Nanobody variants against a bacterial CHY-type domain-containing protein

Target, a CHY-type domain-containing protein: MERPVVRGAVVDDETRCAHYHGPSDIIAIKFRCCGEFYPCFRCHQDAADHPIERWPIADQEQPAVLCGACGHVLTVRGYLDSSGCPSCSAQFNERCALHHHLYFEPASV

Starting nanobody: QVQLQESGGGLVQPGGSLRLSCAASGFTVSSSDLSWVRQAPGEGREWVSDIYSEGGYTFYADSVKGRFTIARDNVKNTLYLLMDSLKSDDTAVYYCARDEFTEYGDYVTVEIHWGQGTQVTVSS

Here is the predicted structure of the unmutated complex.
Amino acid sequence: MERPVVRGAVVDDETRCAHYHGPSDIIAIKFRCCGEFYPCFRCHQDAADHPIERWPIADQEQPAVLCGACGHVLTVRGYLDSSGCPSCSAQFNERCALHHHLYFEPASV
Amino acid sequence: QVQLQESGGGLVQPGGSLRLSCAASGFTVSSSDLSWVRQAPGEGREWVSDIYSEGGYTFYADSVKGRFTIARDNVKNTLYLLMDSLKSDDTAVYYCARDEFTEYGDYVTVEIHWGQGTQVTVSS
Repeated sequence: MERPVVRGAVVDDETRCAHYHGPSDIIAIKFRCCGEFYPCFRCHQDAADHPIERWPIADQEQPAVLCGACGHVLTVRGYLDSSGCPSCSAQFNERCALHHHLYFEPASV
Repeated sequence: QVQLQESGGGLVQPGGSLRLSCAASGFTVSSSDLSWVRQAPGEGREWVSDIYSEGGYTFYADSVKGRFTIARDNVKNTLYLLMDSLKSDDTAVYYCARDEFTEYGDYVTVEIHWGQGTQVTVSS
């Protein structure tokens, strides 16, 4: 299985980066604005010369979240509905949930 | 003008404790998303703890969970990091940081305001 290329200050094969490199910091996000995967919004901000464009609610079936532990790519909806990878059961860092609004348009809640 | 000034660093032995302070001006700590970020020599920056304006939610990097506590004092407009059970791996310059998010339709811009940092050295 070939993994998507992940840009940014990546430090290992599980997509940990210079900003967040704990055991659970194992996802990368495909940014709508450029189509590139980055481990976090800070990696995107360091590399990009454009603001973040969020995935709209209409695009929740887009495969936009990479599990760095196993290479499975989740849809936006699949990621928002889970706390870990549905393929390998690796736990995702709960801190990332507070940053969902930077990547994805929030549902009406 | 937004300003952040860290203090409270120093030399401590392994197992020791320190309290870092971040005095804020130009904004209110109670309504801000704030972080403690550390940078060891030759390393990238590591976000070690966050406190969010919404509900006062706090988060810790796995490397510091159970040992560090982030807190704020709204009267003094100051952010704290209480560090216990310090290890040599905790040696770093510690910064407080404020994230400012600005939304324009489907776009978000992020600006980070940094303090000047305070050195923590854990030495046997």

All structures and binding outcomes below were predicted by computer, and none was measured.

1. Gly105Asp, in the binder's CDR3, ranked lower than the parent (the best design so far, here the starting nanobody). The glycine backbone had hydrogen-bonded to target Arg54, whereas the variant could not be placed reliably on the target. The loop may need glycine's flexibility here, or may tolerate another negative charge poorly beside its own Asp106.

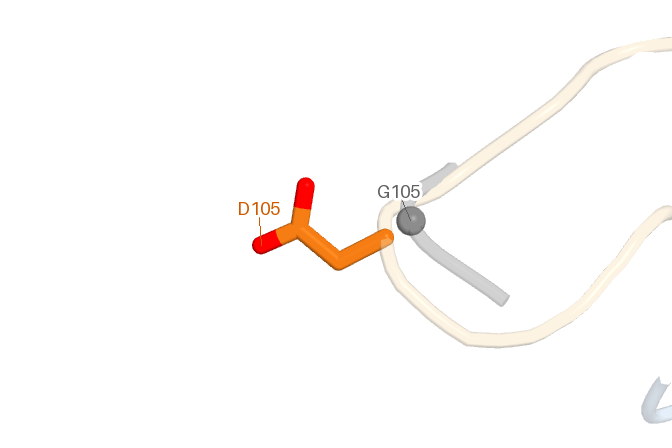
Close-up of Gly105Asp, with the old side chain gray and the new one orange; target residues, blue in close-ups, are too distant to appear here. The close-ups each come from a single predicted structure, whose polar contacts are dashed; a bond that most other predictions lack is treated as absent in the text.

2. Asp99Leu + Asp106Gly, both in CDR3, was expected to hurt binding. In the parent, Asp99 formed a salt bridge with target Arg42, while Asp106 made a backbone hydrogen bond to target Arg54 and lay near target Glu105. No dependable binding mode emerged. Leucine cannot form the salt bridge, a plausible cause, although the two substitutions were not separated.

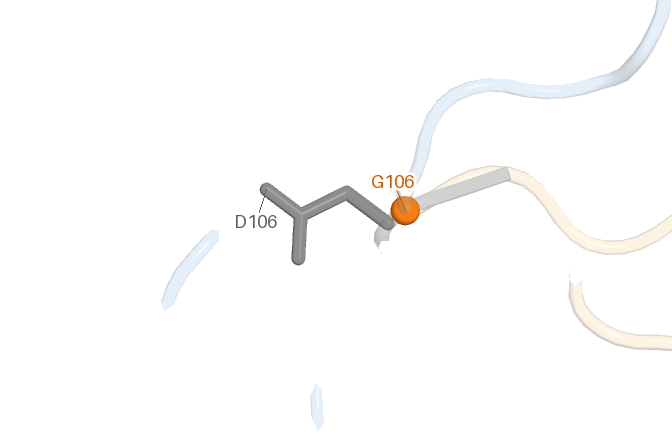
Asp106Gly, with the variant superimposed on the parent's pose.

3. Phe101Met + Val110Tyr ranked below the parent. Both CDR3 residues had made hydrophobic contacts: Phe101 with target Leu102, and Val110 with target Phe41. Val110 also lay against target Gln45 and hydrogen-bonded to it through its backbone. The variant's placement was uncertain, but tyrosine may have been too large for the valine site, or flexible methionine a poor replacement for a ring.

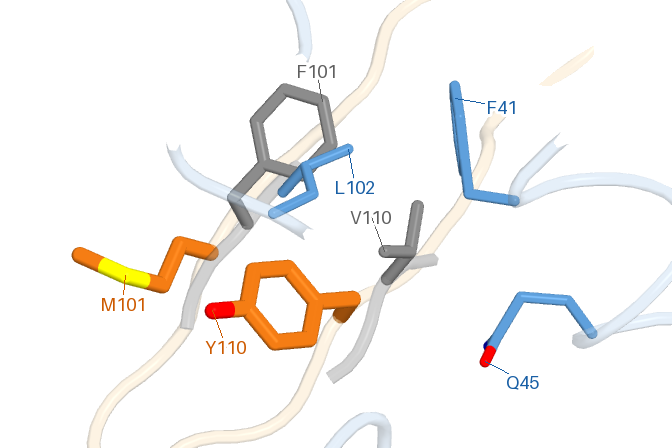
Phe101Met + Val110Tyr overlaid on the parent's pose, with target Phe41, Gln45 and Leu102.

4. Phe101Leu + Val110Tyr also ranked lower and gave no reliable complex. Leucine, like methionine, kept the position facing target Leu102 hydrophobic but removed its ring. Because this variant and the previous one shared both that loss and the bulky Tyr110, neither explanation could be excluded.

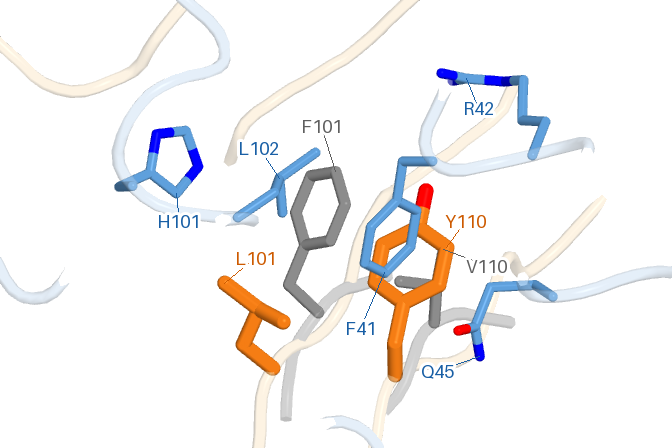
Phe101Leu + Val110Tyr with target Phe41, Arg42, Gln45, His101 and Leu102.

5. Asp106Gly + Ile112Thr, in CDR3, ranked higher and became the parent. Gly106 kept the main-chain hydrogen bond to target Arg54, which requires no side chain, and shed the carboxylate near target Glu105. Binder residue 112 only grazed target Arg42, whether as isoleucine or threonine. Relief of charge repulsion was therefore the likelier explanation, though a contribution from Thr112 remained possible.

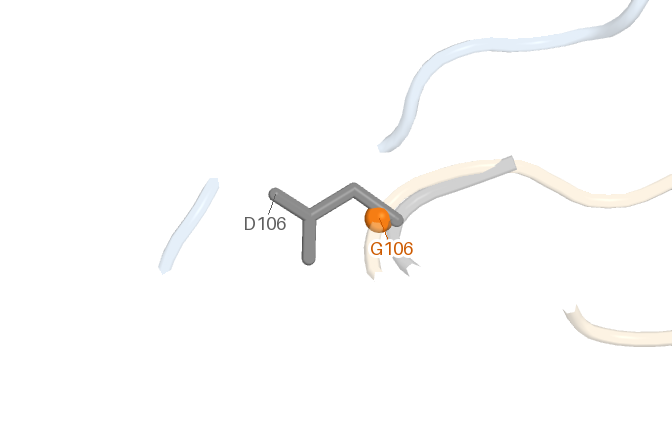
Close-up of Asp106Gly, with no target residue near enough to be drawn.

6. Asp99Lys + Thr112Pro ranked far below the new parent, and its binding mode was unresolved. Lysine put a positive charge where Asp99 had paired with target Arg42, probably turning attraction into repulsion. Thr112 had made only marginal contact with that arginine, but proline could also have distorted the base of CDR3.

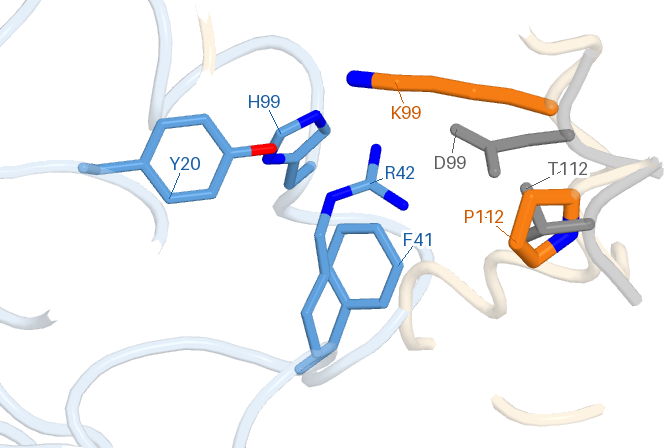
Asp99Lys + Thr112Pro on the parent's pose, with target Tyr20, Phe41, Arg42 and His99.

7. Phe59Trp + Tyr107Lys was expected to hurt binding. In CDR2, Phe59 had rested against Glu94, Arg95 and Leu98 of a target helix; tryptophan contacted target Tyr20 and Arg95. In CDR3, Lys107 retained the tyrosine's contact with target Pro51 but not with Glu53. Binder Glu46 and Trp47 also lost hydrogen bonds to target His21 and His19, respectively, and binder Asp50 lost its salt bridge to target Arg95. The larger ring may have displaced this side of the interface.

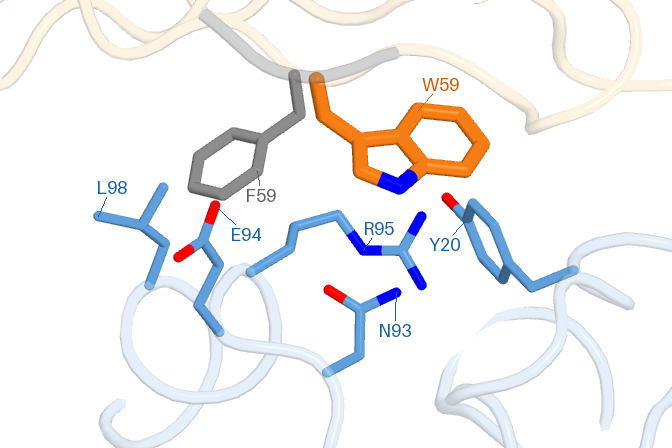
Phe59Trp among target Tyr20, Asn93, Glu94, Arg95 and Leu98.

8. Tyr57Leu + Phe101Tyr was expected to help binding, and both substitutions were carried forward. Leu57 in CDR2 touched target Leu98, as the tyrosine had. Tyr101 stayed against target Leu102 but gave up the contact that Phe101 made with target Phe41 in this parent. Nearby, binder Val108 gained contact with target Ile52, and binder Val110 with target Leu102. CDR3 may thus have settled more closely, although neither substitution could be credited alone.

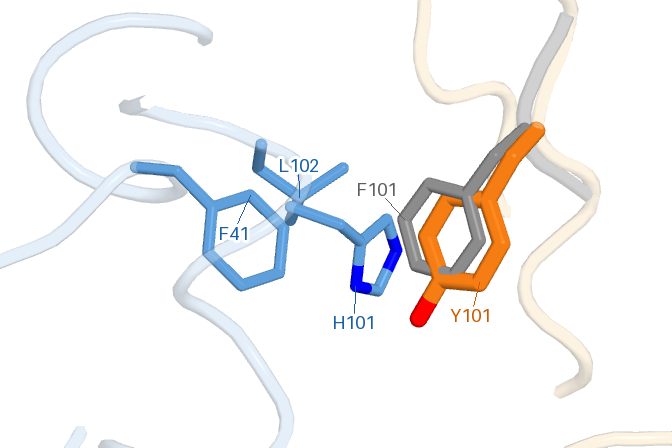
Phe101Tyr beside target Phe41, His101 and Leu102.

9. With Asp99Thr + Glu103Arg, the design ranked far lower. The parent's Asp99 and Glu103 had formed salt bridges with target Arg42 and Arg54, respectively. The variant, for which no trustworthy complex was obtained, removed both acids and introduced a positive charge at the position facing Arg54. Poorer charge complementarity probably accounted for the drop.

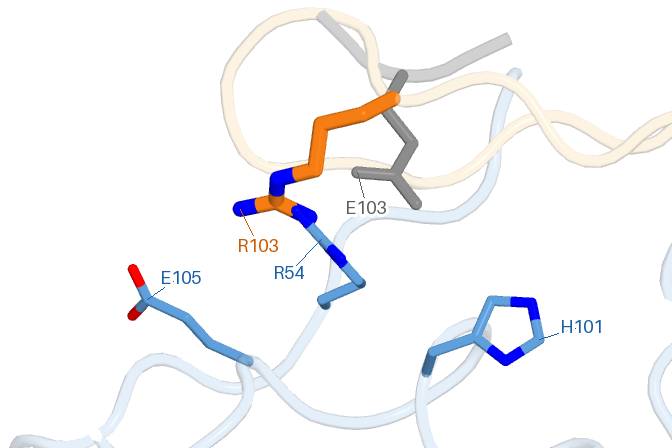
Glu103Arg superimposed on the parent's pose, with target Arg54, His101 and Glu105.

10. Asp99Met alone ranked far below the parent. Methionine exchanged the salt bridge with target Arg42 for contact with target Phe41. Binder Thr112 gained a hydrogen bond to Arg42, and binder Tyr52 gained packing against target His99, but these did not compensate. This single substitution isolated the importance of Asp99, most likely its charge, consistent with the lower ranks of the variants carrying leucine, lysine or threonine there.

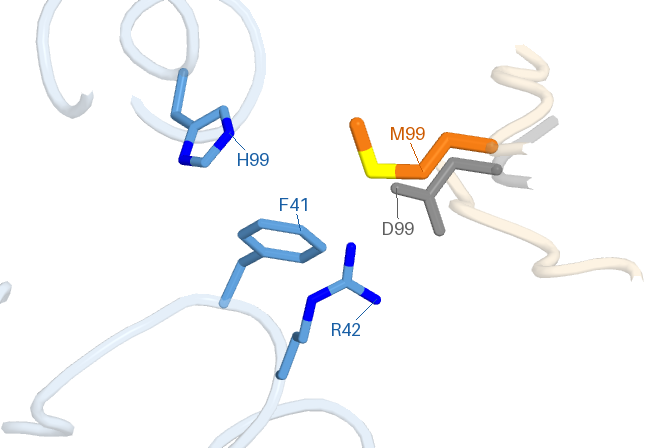
Asp99Met with target Phe41, Arg42 and His99.

11. Tyr107Val + Val110Ala was expected to hurt binding severely. In the parent, Tyr107 lay across target Pro51 and Glu53, and Val110 contacted target Phe41 and Leu102. Both substitutions shortened CDR3 side chains and presumably left these surfaces less well covered, although the modelled complex was too uncertain to show this.

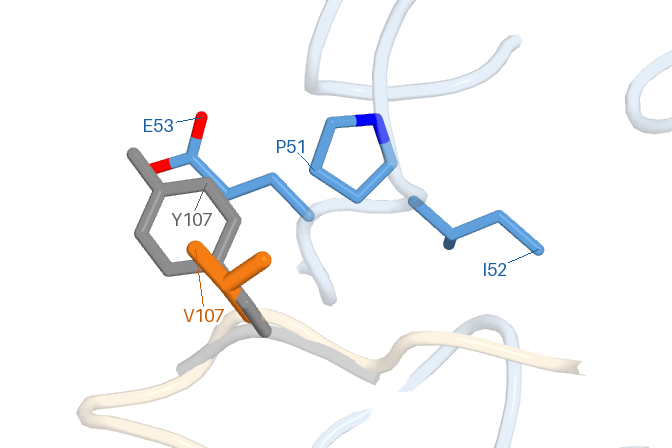
Tyr107Val next to target Pro51, Ile52 and Glu53.

12. Phe59Trp + Glu111His ranked much lower and could not be positioned with confidence. Glu111 in CDR3 had only brushed target Gln45, whereas Phe59 had fitted against target Glu94, Arg95 and Leu98. Together with variant 7, this suggested that tryptophan was too bulky there, though each variant carried a second substitution.

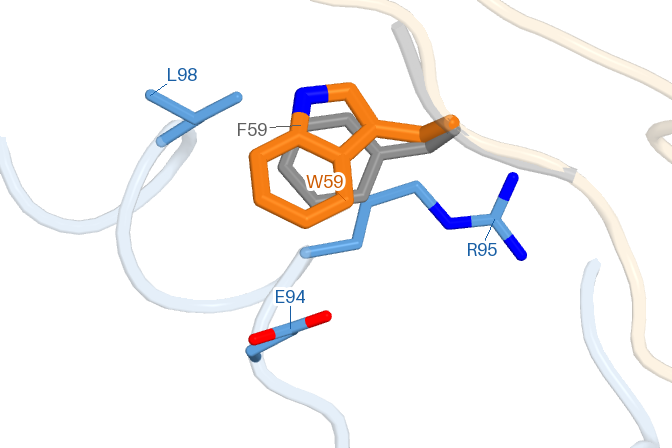
Phe59Trp overlaid on the parent's pose, with target Glu94, Arg95 and Leu98.

13. Glu103Trp + Gly106Asn ranked about level with the parent and was not retained. Trp103 replaced the salt bridge to target Arg54 with packing against target Arg54, His101 and Leu102. Asn106 preserved the main-chain bond to Arg54 and added hydrogen bonds and packing with it, while binder Tyr107 gained a hydrogen bond to target Glu53. However, binder Gly105 and Val108 lost their contacts with Arg54, so gains and losses may have cancelled.

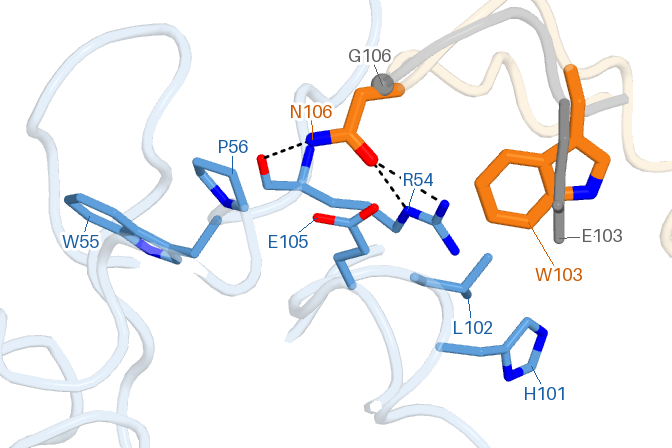
Glu103Trp + Gly106Asn with target Arg54, Trp55, Pro56, His101, Leu102 and Glu105.

14. Val108Ile + Glu111Gln ranked far lower, although both substitutions were conservative. Binder Val108 had paired its backbone with target Ile52 and nestled among target Ile52, Arg54 and Leu102; Glu111 had scarcely reached target Gln45. An extra methyl group may have crowded the valine site, or the charge of Glu111 may have mattered indirectly, as it could have in variant 12. With no reliable complex, the contacts did not settle this.

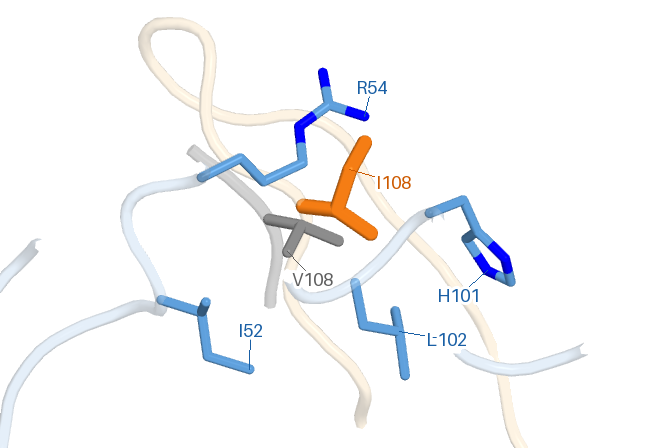
Val108Ile on the parent's pose, among target Ile52, Arg54, His101 and Leu102.

15. Phe59Lys + Tyr107Lys was expected to hurt binding greatly, and no clear binding mode was found. The variant lost the aromatic rings that had covered the target helix around Arg95 and the target loop at Pro51 and Glu53. Lysine offers no comparable flat surface, and at binder position 59 it may also have been repelled by Arg95.

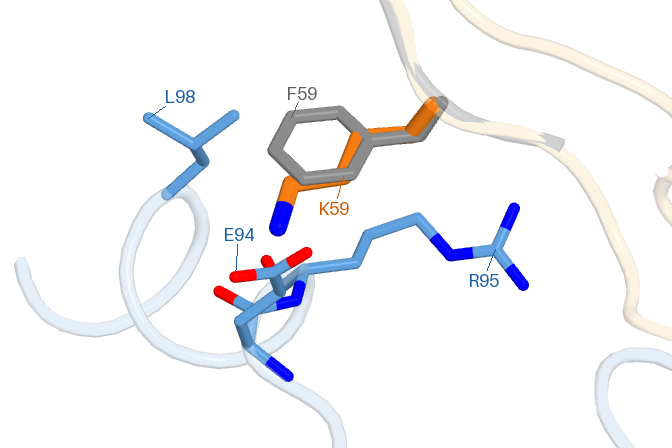
Phe59Lys superimposed on the parent's pose, with target Glu94, Arg95 and Leu98.

16. Glu103Tyr ranked higher and became the parent. In place of the salt bridge, the tyrosine lay against target Arg54 and hydrogen-bonded to target His101. An aromatic ring can interact favorably with arginine while its hydroxyl reaches a polar partner, which may explain the gain. A negative charge thus appeared dispensable here, in keeping with the neutral result of the variant containing Trp103.

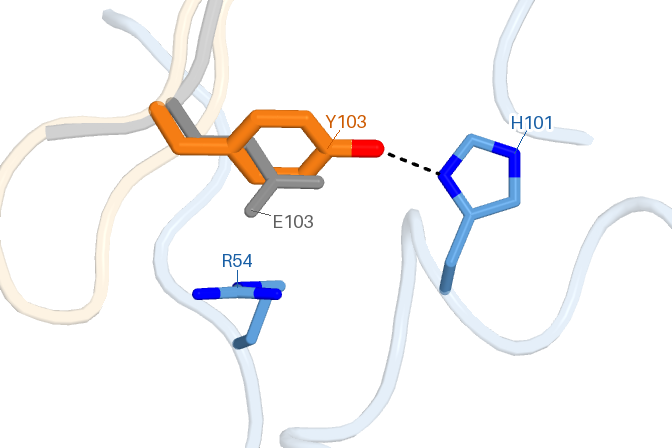
Glu103Tyr with target Arg54 and His101.

17. Val108Tyr + Val110Glu ranked far below that parent and yielded no dependable complex. The valines had covered a largely hydrophobic surface, Val108 at target Ile52, Arg54 and Leu102, and Val110 at target Phe41 and Leu102. Tyrosine may have overfilled the first site, and burying a carboxylate in the second would probably be costly.

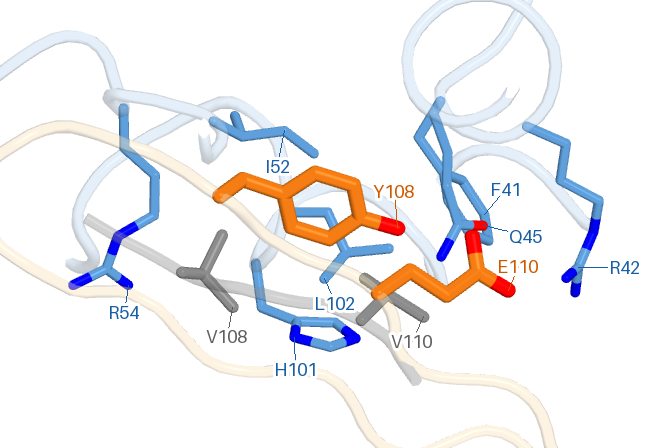
Val108Tyr + Val110Glu on the parent's pose, with target residues including Phe41, Ile52, Arg54 and Leu102.

The best design overall was variant 16, which carried Tyr57Leu + Phe101Tyr + Glu103Tyr + Asp106Gly + Ile112Thr. It ranked far higher than the starting nanobody, and its interface was predicted with confidence.

Final sequence: QVQLQESGGGLVQPGGSLRLSCAASGFTVSSSDLSWVRQAPGEGREWVSDIYSEGGLTFYADSVKGRFTIARDNVKNTLYLLMDSLKSDDTAVYYCARDEYTYYGGYVTVETHWGQGTQVTVSS

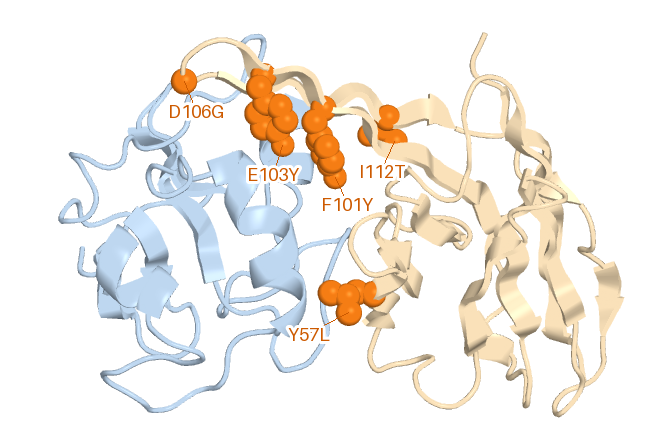
The final complex, with the target pale blue, the binder pale orange and side chains that differ from the start as orange spheres.

The predictions favored a CDR3 that paired its backbone with the target loop at Ile52 and Arg54 and presented Asp99 to target Arg42. Around these anchors, they favored compact valines at binder positions 108 and 110 against target Ile52, Phe41 and Leu102. Tyrosines suited binder positions 101, 103 and 107, facing target His101 and Leu102, Arg54, and Pro51 and Glu53, respectively. Glycine was preferred to aspartate at binder position 105, and a small, uncharged residue appeared to suit position 106, near target Glu105.

Outside CDR3, the favored design paired Asp50 with target Arg95 and set Tyr52, Leu57 and Phe59 around target Leu98. Its framework residues Glu46, Trp47 and Asp62 engaged the target loop from His19 to Pro23. Of these binder positions, only 57 and 59 were varied.

The predictions most directly disfavored replacing the binder's Asp99 or placing aspartate at its position 105. Paired substitutions also argued, less conclusively, against resizing or charging the two valines, removing the rings at 101 or 107, replacing Glu111, and putting tryptophan or lysine at 59.